# Minibinder variants against Erwinia tasmaniensis UPF0225 protein ETA_15740

Target, UPF0225 protein ETA_15740: MSENCPCGSELQYSVCCGPYLRGGAYPDTPEALMRSRYCAYAQQNLPYLIASWHPSCNAQNFAASLEESFSNTRWHGLRVISTEVLSDQDTGYVTFFARFSENKQQSFLHERSRFLREEQRWYYIDGTFPPTGRNDRCPCGSGKKYKKCCGQH

Starting binder: NRKDDEFLARYFVGFRFLIARHIFRNMTEEEKREVMRLIERMAKEGYSQAAILGAVVKRYEEFKRARQ

Predicted complex (target, then binder):
Amino acid sequence: MSENCPCGSELQYSVCCGPYLRGGAYPDTPEALMRSRYCAYAQQNLPYLIASWHPSCNAQNFAASLEESFSNTRWHGLRVISTEVLSDQDTGYVTFFARFSENKQQSFLHERSRFLREEQRWYYIDGTFPPTGRNDRCPCGSGKKYKKCCGQH
Amino acid sequence: NRKDDEFLARYFVGFRFLIARHIFRNMTEEEKREVMRLIERMAKEGYSQAAILGAVVKRYEEFKRARQ
């Protein structure tokens, strides 16, 4: 029985993120890497997350704390808003919105993530907050203004 | 707690923010104040988010060991 990939691509897991998490292939694009990392968070796959961070990030230094956080967190969806690969073909960005909950409290991540390709592999580096005006359409995809949707606290 | 989240969001984005928030939820108020000062100092000195998070984790691990 096949199931849709948790990353929200509308593809089945076995032909979307599954090959990457099983370790038989590497993502060809920043978007594919971002989607696979989301699945790794949802599946609490620490080794995949550590291996896909760029080595300069020294992700092993926070592996224990990351693992501790898994039991408190559930993921409820990913929306990839935009992607970009620079002219050098080795730097890319993915802007995404992801919903999660911590101990029943709903929350979200909104990030413009940076990726670097080295030795034919994409790695995650870091990110920045995308600017979102109060009257902009909410990055969640609801069609509402941000101030009346995810911008409420 | 909301103030902690607002502080952390100035320095950590996305998944690094989640890790930092997890750590803060497991520290005393005194420990948080020390770590906040560490974060501010490193950010002023130009350290990357990754380096700052690494230092935060190291200090958190030291707090945990001291409780044994």
């Amino acid at each position: 029985m096949s199931e849709n990939c948790p990353c929200g691509s509308e593809l089945q897991y076995s032909v979307c993120c599954g090959p990457y998490l099983r370790g038989g292939a590497y993502p060809d694009t920043p978007e594919a890497l971002m989607r696979s990392r989301y699945c790794a968070y949802a599946q609490q796959n620490l080794p995949y997350l550590i291996a896909s961070w760029h080595p300069s990030c020294n992700a092993q230094n926070f592996a224990a704390s990351l693992e501790e956080s898994f039991s408190n967190t559930r993921w409820h969806g990913l929306r990839v808003i935009s992607t970009e690969v620079l002219s050098d073909q080795d730097t890319g960005y993915v802007t995404f919105f992801a919903r999660f909950s911590e101990n029943k409290q709903q929350s979200f991540l909104h990030e413009r993530s940076r990726f670097l390709r080295e030795e034919q592999r994409w790695y995650y580096i870091d990110g920045t907050f995308p600017p979102t005006g109060r009257n902009d359409r909410c990055p969640c995809g609801s069609g509402k203004k941000y101030k009346k949707c995810c911008g409420q606290h | 707690n909301r103030k902690d989240d607002e502080f952390l969001a100035r320095y950590f984005v996305g998944f690094r923010f989640l890790i930092a928030r997890h750590i803060f939820r497991n520290m005393t108020e005194e420990e948080k104040r020390e770590v906040m000062r560490l974060i501010e100092r490193m950010a002023k000195e130009g350290y990357s988010q990754a380096a700052i998070l690494g230092a935060v984790v190291k200090r958190y691990e030291e707090f945990k060991r001291a409780r044994q």

All structures and binding effects described here are computed predictions, not measurements.

## Round 1: L18R/Y60K

The starting binder is the first working design. Its L18, on helix 2, rests against target W75, F100 and L109, and its Y60, on helix 4, hydrogen-bonds to target E68. Variant L18R/Y60K is predicted to be affinity-lowering and is dropped.

R18 keeps those neighbours and adds target T73 and E102, while K60 replaces binder K64 as the salt-bridge partner of target E68. Placing a charge among hydrophobic side chains may cost more than the polar contacts return.

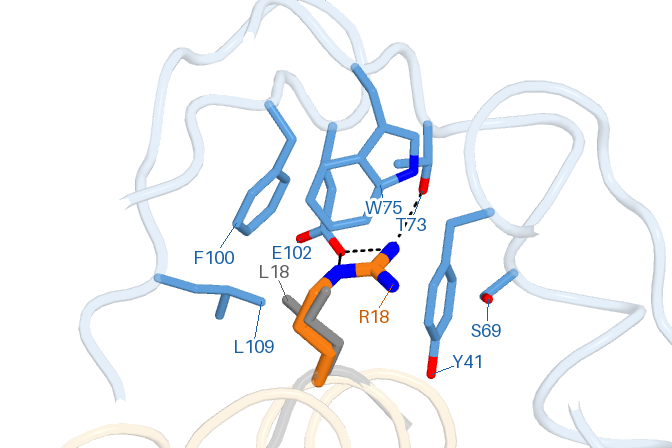
L18R beside target W75, F100, E102 and L109, with the old side chain gray, the new one orange and target residues blue. Dashes in these pictures mark polar contacts in a single prediction; the description keeps to bonds found in a majority of the models.

## Round 2: A9Y/F12Y/V13S

Binder A9, on helix 1, touches target F129. In the following loop, F12 grazes the same ring and V13 meets target E111 and G127–F129. The predicted binding call is unchanged, so the working design stays.

S13 hydrogen-bonds to target E111 and the backbone of G127 and T128, but neither tyrosine finds a firm partner. Gains and losses may cancel.

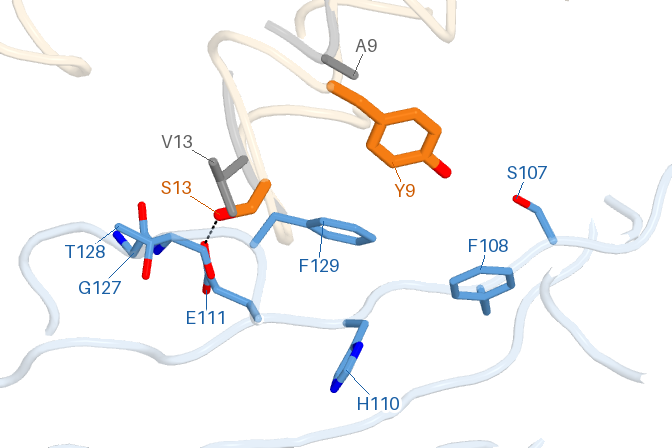
V13S and A9Y near target S107, F108, E111 and G127–F129.

## Round 3: I19V/R25S

On helix 2, I19 contacts target F62 and L66, and R25 forms a salt bridge with target E102. On this prediction, I19V/R25S would make binding about the same, and it is not kept.

Valine reaches both hydrophobic partners. S25 loses the bridge, perhaps cheaply because binder R21 still pairs with target E102.

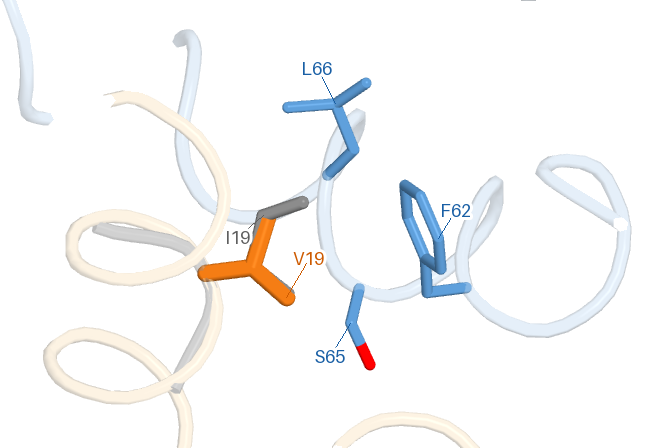
I19V against target F62, S65 and L66.

## Round 4: A9S/R16H

Binder A9 touches target F129, while R16, on helix 2, lies against target D126 and hydrogen-bonds to the I125 backbone. The binder with A9S/R16H is expected to bind far more avidly and becomes the working design.

S9 keeps its contact. H16 gives up the backbone bond but nestles against target W53, Y124 and D126, and the binder's F15 backbone bonds to target E111. A compact ring probably suits this aromatic patch, although the two changes are not tested separately.

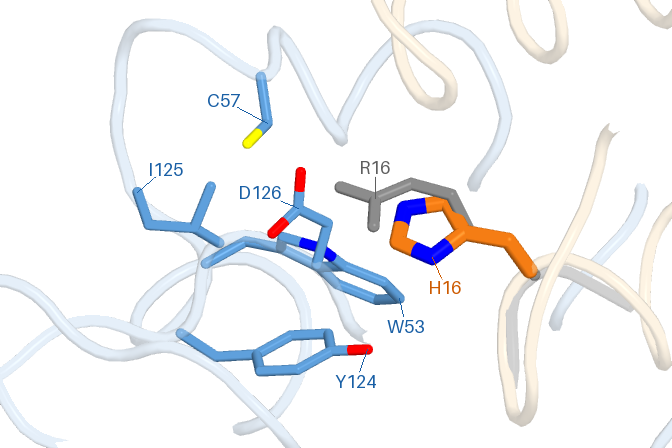
R16H among target W53, Y124, I125 and D126.

## Round 5: L18F/V57K

Binder L18 sits on target W75, F100 and L109, and V57, on helix 4, meets target F62 and S65. The sequence containing L18F/V57K is predicted to bind much more loosely and is set aside.

F18 shifts toward target Y41, S69 and T73, K57 bonds to the target N61 backbone, and binder H16 loses its aromatic partners. Either the added bulk or the charge beside target F62 could be unseating the binder.

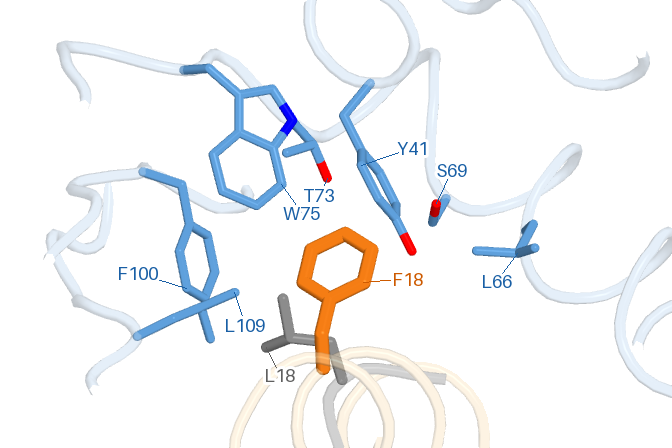
L18F near target Y41, S69, T73, W75 and F100.

## Round 6: F15D/G54M

F15, on helix 2, occupies a pocket of target M34, Y41, W75, F96 and L109. G54, on helix 4, only brushes target N61 and F62. The computed call is greatly weakened binding, and the working design stands.

D15 pairs with target R37 and hydrogen-bonds to Y41 and Y124, but lies near the target's negative E111. M54 leans on target N61 and F62. Burying a carboxylate beside a like charge is a plausible penalty.

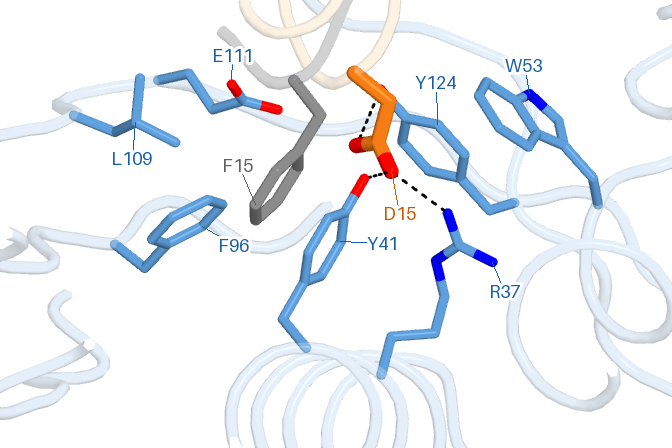
F15D among target R37, Y41, E111 and Y124.

## Round 7: S9R/H16R/A50S

Binder S9 touches target F129, H16 meets target W53, Y124 and D126, and A50, on helix 4, contacts target C57. On this prediction, the three changes would make binding weaker, so none is kept.

R9 hydrogen-bonds to the target F108 backbone, and R16 to target Y124 and the I125 backbone. These bonds apparently do not offset the lost histidine packing and the looser contact of S50 with target C57.

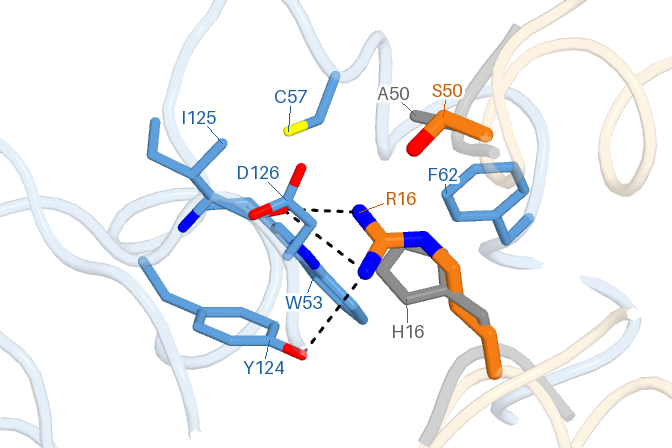
H16R and A50S near target W53, C57, Y124 and I125.

## Round 8: G14L/I23A/Y60K

Binder loop residue G14 skims target L109 and E111, I23 on helix 2 rests on target S65, and Y60 now only grazes target S65 and E68. This binder is expected to bind far less avidly than the working design and is discarded.

L14 reaches target Y41, W75 and L109, A23 and K60 have no lasting partners, and the binder docks differently. Leucine may compete for space used by binder F15 and L18, or the loop may need glycine's flexibility.

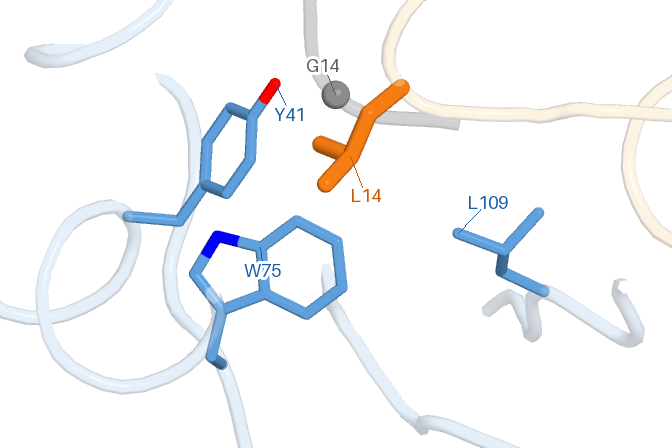
G14L near target Y41, W75 and L109, with the old binder overlaid on the new pose.

## Round 9: S9F/R25K

Binder S9 touches target F129, and R25 makes only slight contact with target E102. Variant S9F/R25K is predicted to be roughly affinity-preserving and is not adopted.

F9 retains the ring contact and K25 forms a salt bridge with target E102. Both positions seem tolerant, perhaps because they are peripheral.

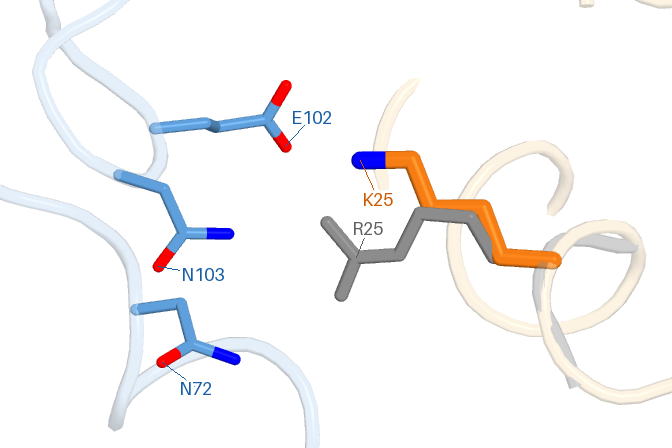
R25K beside target N72, E102 and N103.

## Round 10: H16L/H22K

Binder H16 sits against target W53, Y124 and D126. H22, further along helix 2, hydrogen-bonds to target E68 and lies over E68 and S69. The sequence containing H16L/H22K is modelled as binding much more loosely and is dropped.

L16 touches target W53 and F62 but leaves Y124 and D126, while K22 trades target E68 for E102. Flat rings may fit one or both sites better than aliphatic chains.

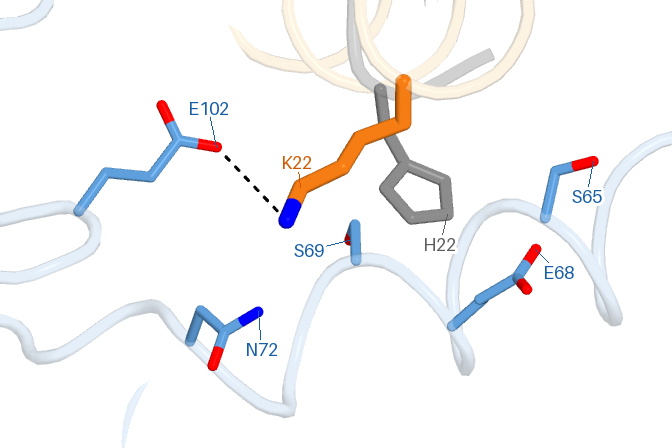
H22K near target E68, S69 and E102.

## Round 11: H16R/G54Y

Binder H16 contacts target W53, Y124 and D126, and G54 sits just at the edge of target N61 and F62. The predicted call is binding much weakened relative to the working design, which stays.

R16 bonds to the target I125 backbone without packing on either aromatic, and Y54 meets target N61. This fits a preference for histidine over arginine, though bulk at 54 could also hurt, as in round 6.

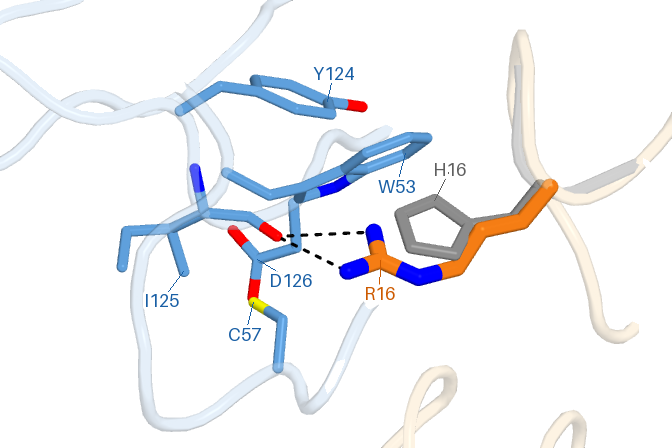
H16R among target W53, Y124, I125 and D126.

## Round 12: V13A/E61P

Binder V13 touches target E111 and G127–F129, and E61, on helix 4, lies near the like-charged target E68. On this prediction, V13A/E61P would make binding weaker, and it is not carried forward.

A13 retains only target T128 and F129, and P61 has no stable contact. Proline removes the repulsion but probably strains the helix, since it cannot donate a backbone hydrogen bond.

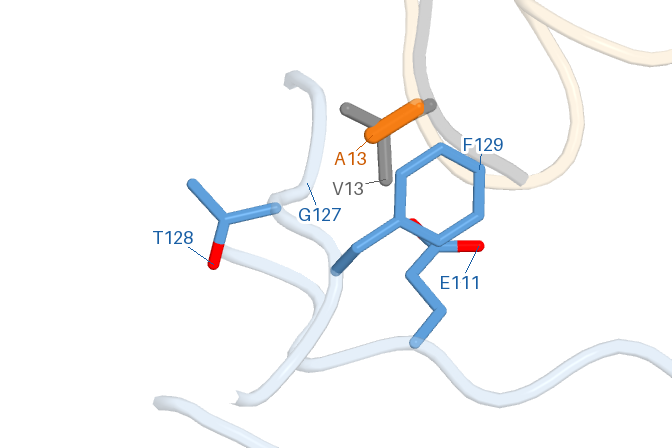
V13A beside target E111 and G127–F129.

## Round 13: H22N/I23Q/Q49T

Binder H22 engages target E68 and S69, I23 touches target S65, and Q49, on helix 4, hydrogen-bonds to the target G127 backbone. The binder with these changes is expected to bind far less avidly and is set aside.

N22 and Q23 both hydrogen-bond to target S65, but T49 loses contact and binder V57 leaves target F62. The added polar bonds appear to be a poor exchange for lost packing and the backbone link.

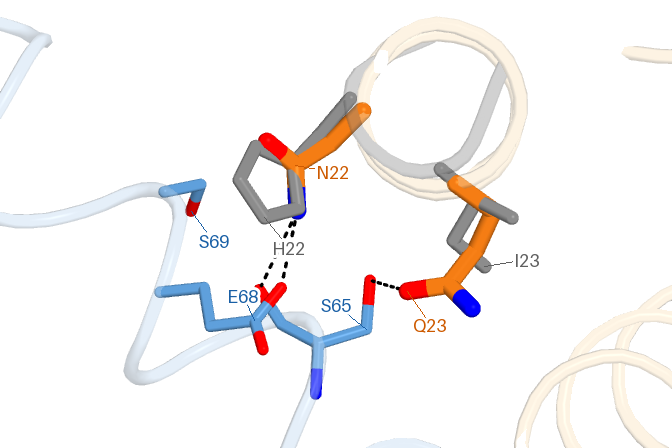
H22N and I23Q against target S65, E68 and S69.

## Round 14: V13S/F15P/H22F

Binder V13 meets target E111 and G127–F129, F15 fills the pocket around target Y41 and W75, and H22 engages target E68 and S69. The sequence containing all three changes is predicted to bind slightly more tightly and becomes the working design.

S13 hydrogen-bonds to target E111 and the G127 and T128 backbone. P15 settles against target Y41, W53 and Y124, and F22 covers target E68 and S69. The binder's G14 backbone also bonds to target E111, and H16 to target W53. Proline is often comfortable at the start of a helix and may help organize this loop, but no single change can be credited.

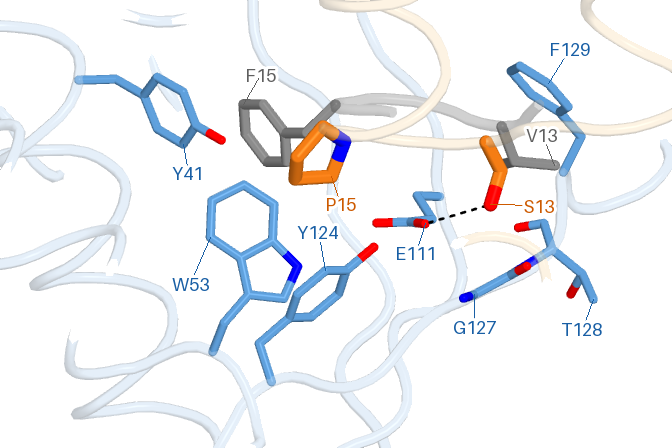
F15P and V13S near target Y41, W53, E111, Y124 and T128.

## Round 15: R2Q/P15I

R2, on helix 1, hydrogen-bonds to the backbone of target H153, and binder P15 touches target Y41, W53 and Y124. Variant R2Q/P15I is computed to be about affinity-preserving, so the working design stays.

Q2 has no steady partner, while I15 keeps proline's neighbours and adds target L66. Position 15 seems to need nonpolar character more than proline itself.

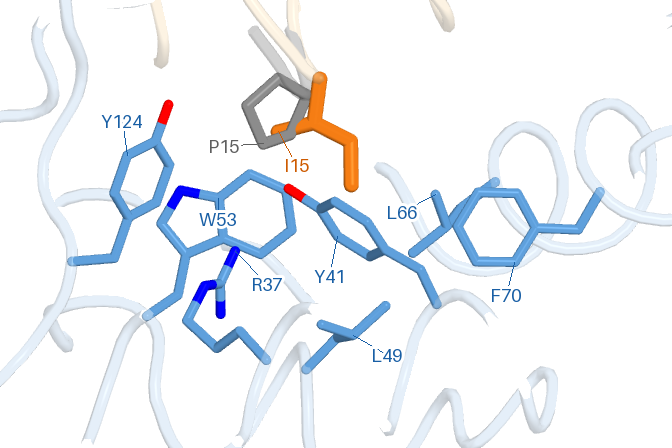
P15I among target Y41, W53, L66 and Y124.

## Round 16: H16Y/L18W/Y60T

Binder H16 contacts target W53, F62, Y124 and D126, L18 meets target W75, F100 and L109, and Y60 brushes target S65 and E68. The predicted binding call is weakened, and the changes are dropped.

Y16 keeps histidine's contacts and bonds to the target I125 backbone. W18 exchanges target F100 for Y41, which binder P15 loses, and T60 is disengaged. Crowding by tryptophan is a possible cause.

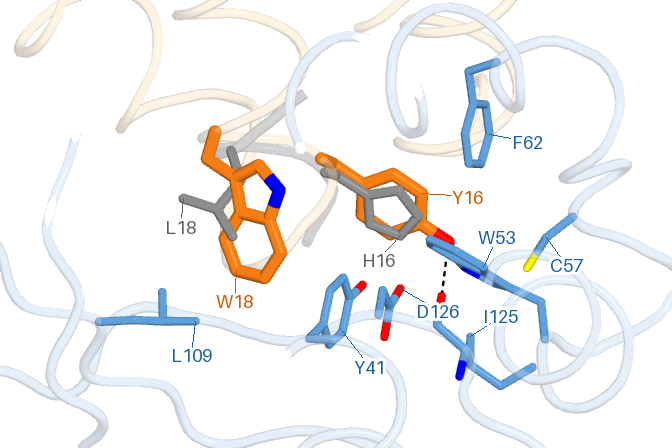
H16Y and L18W near target Y41, W53, L109 and I125.

## Round 17: S9A/V57A

Binder S9 rests on target F129 and V57 on target F62. On this prediction, S9A/V57A would make binding stronger, and it becomes the working design.

Both alanines keep those partners, while binder I19 gains target W53 and Y60 hydrogen-bonds to target E68. The contacts at the changed positions do not explain the gain. Alanine's helix preference or a closer approach of helix 4 may contribute.

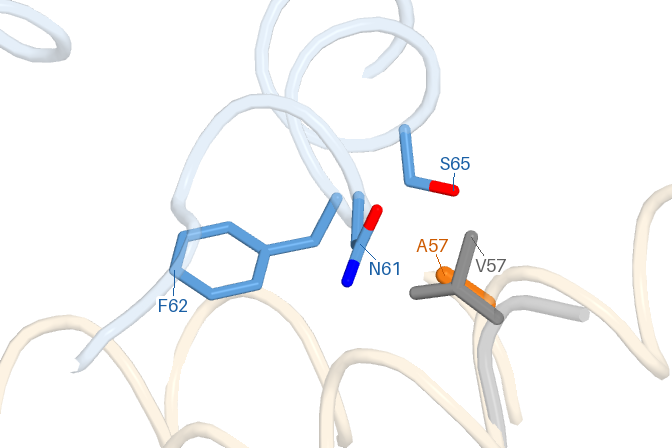
V57A against target N61, F62 and S65.

## Round 18: S13A/Q49R

Binder S13 hydrogen-bonds to target E111, G127 and T128, and Q49 to the target G127 backbone. The binder with S13A/Q49R is expected to bind about as avidly as the working design, which is retained.

Those bonds disappear, but R49 forms a salt bridge with target D126 that may compensate.

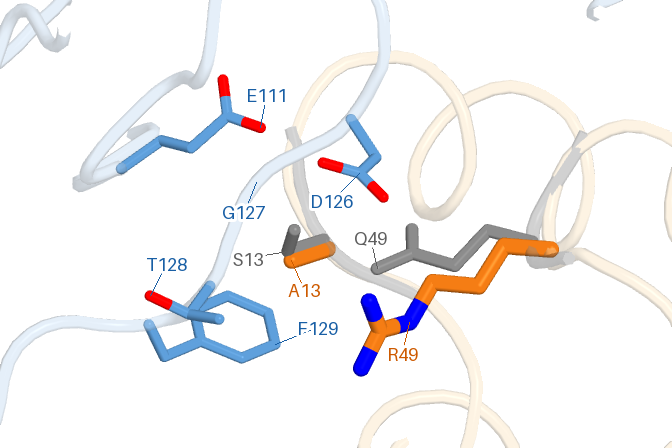
S13A and Q49R beside target E111 and D126–F129.

## Round 19: H16Y/F22Y

Binder H16 contacts target W53, Y124 and D126, and F22 lies over target E68 and S69. The sequence containing H16Y/F22Y is predicted to bind with essentially unchanged tightness and is not adopted.

Y16 adds target F62 and an I125 backbone bond, and Y22 bonds to target E68, while some packing elsewhere is lost. Tyrosine appears acceptable at 16, which points to the other changes in round 16.

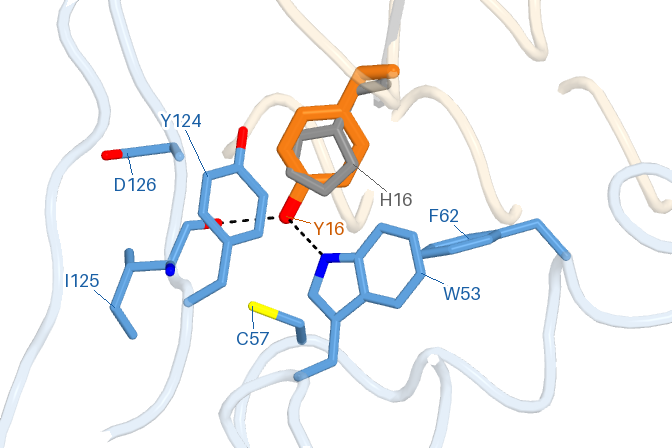
H16Y among target W53, F62, Y124, I125 and D126.

## The final design

The best design comes from round 17. It differs from the start by V13S/F15P/R16H/H22F/V57A and is predicted to bind far more strongly, with a confidently modelled interface.

Final binder: NRKDDEFLARYFSGPHFLIARFIFRNMTEEEKREVMRLIERMAKEGYSQAAILGAVAKRYEEFKRARQ

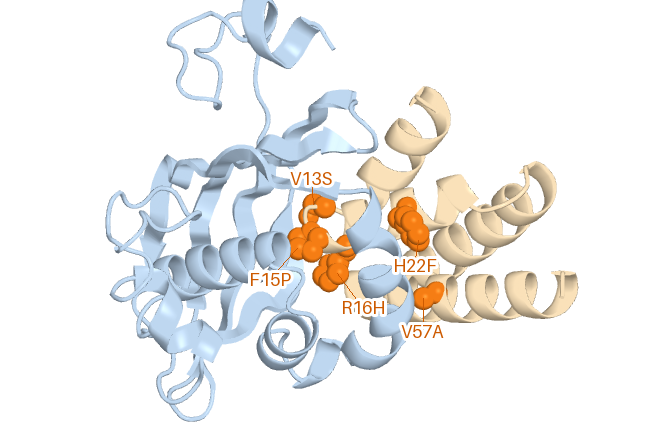
The final complex, with the target pale blue, the binder pale orange and side chains that differ from the start as orange spheres.

## What this target wants from a binder

Helix 2 and the preceding loop carry most of the interface, supported by helix 4. Because changes always come in groups, individual preferences are inferred.

The predictions favor a polar ring, histidine or tyrosine, at binder position 16 against target W53, Y124 and D126. They favor a nonpolar residue at 15, leucine at 18 against target W75 and F100, isoleucine or valine at 19 against target F62 and L66, and a ring at 22 over target E68 and S69. In the loop, serine or valine works at 13, with glycine at 14. On helix 4, small residues at 50, 54 and 57 suit the surface around target C57 and F62, while glutamine or arginine at 49 reaches target G127 or D126. Binder positions 9 and 25 are comparatively permissive.

The predictions disfavor variants with charge at binder positions 15, 18 or 57, extra bulk at 14, 18 or 54, arginine or leucine at 16, alanine or glutamine at 23, or proline within helix 4. Extra hydrogen bonds and salt bridges seldom appear to repay disturbed packing.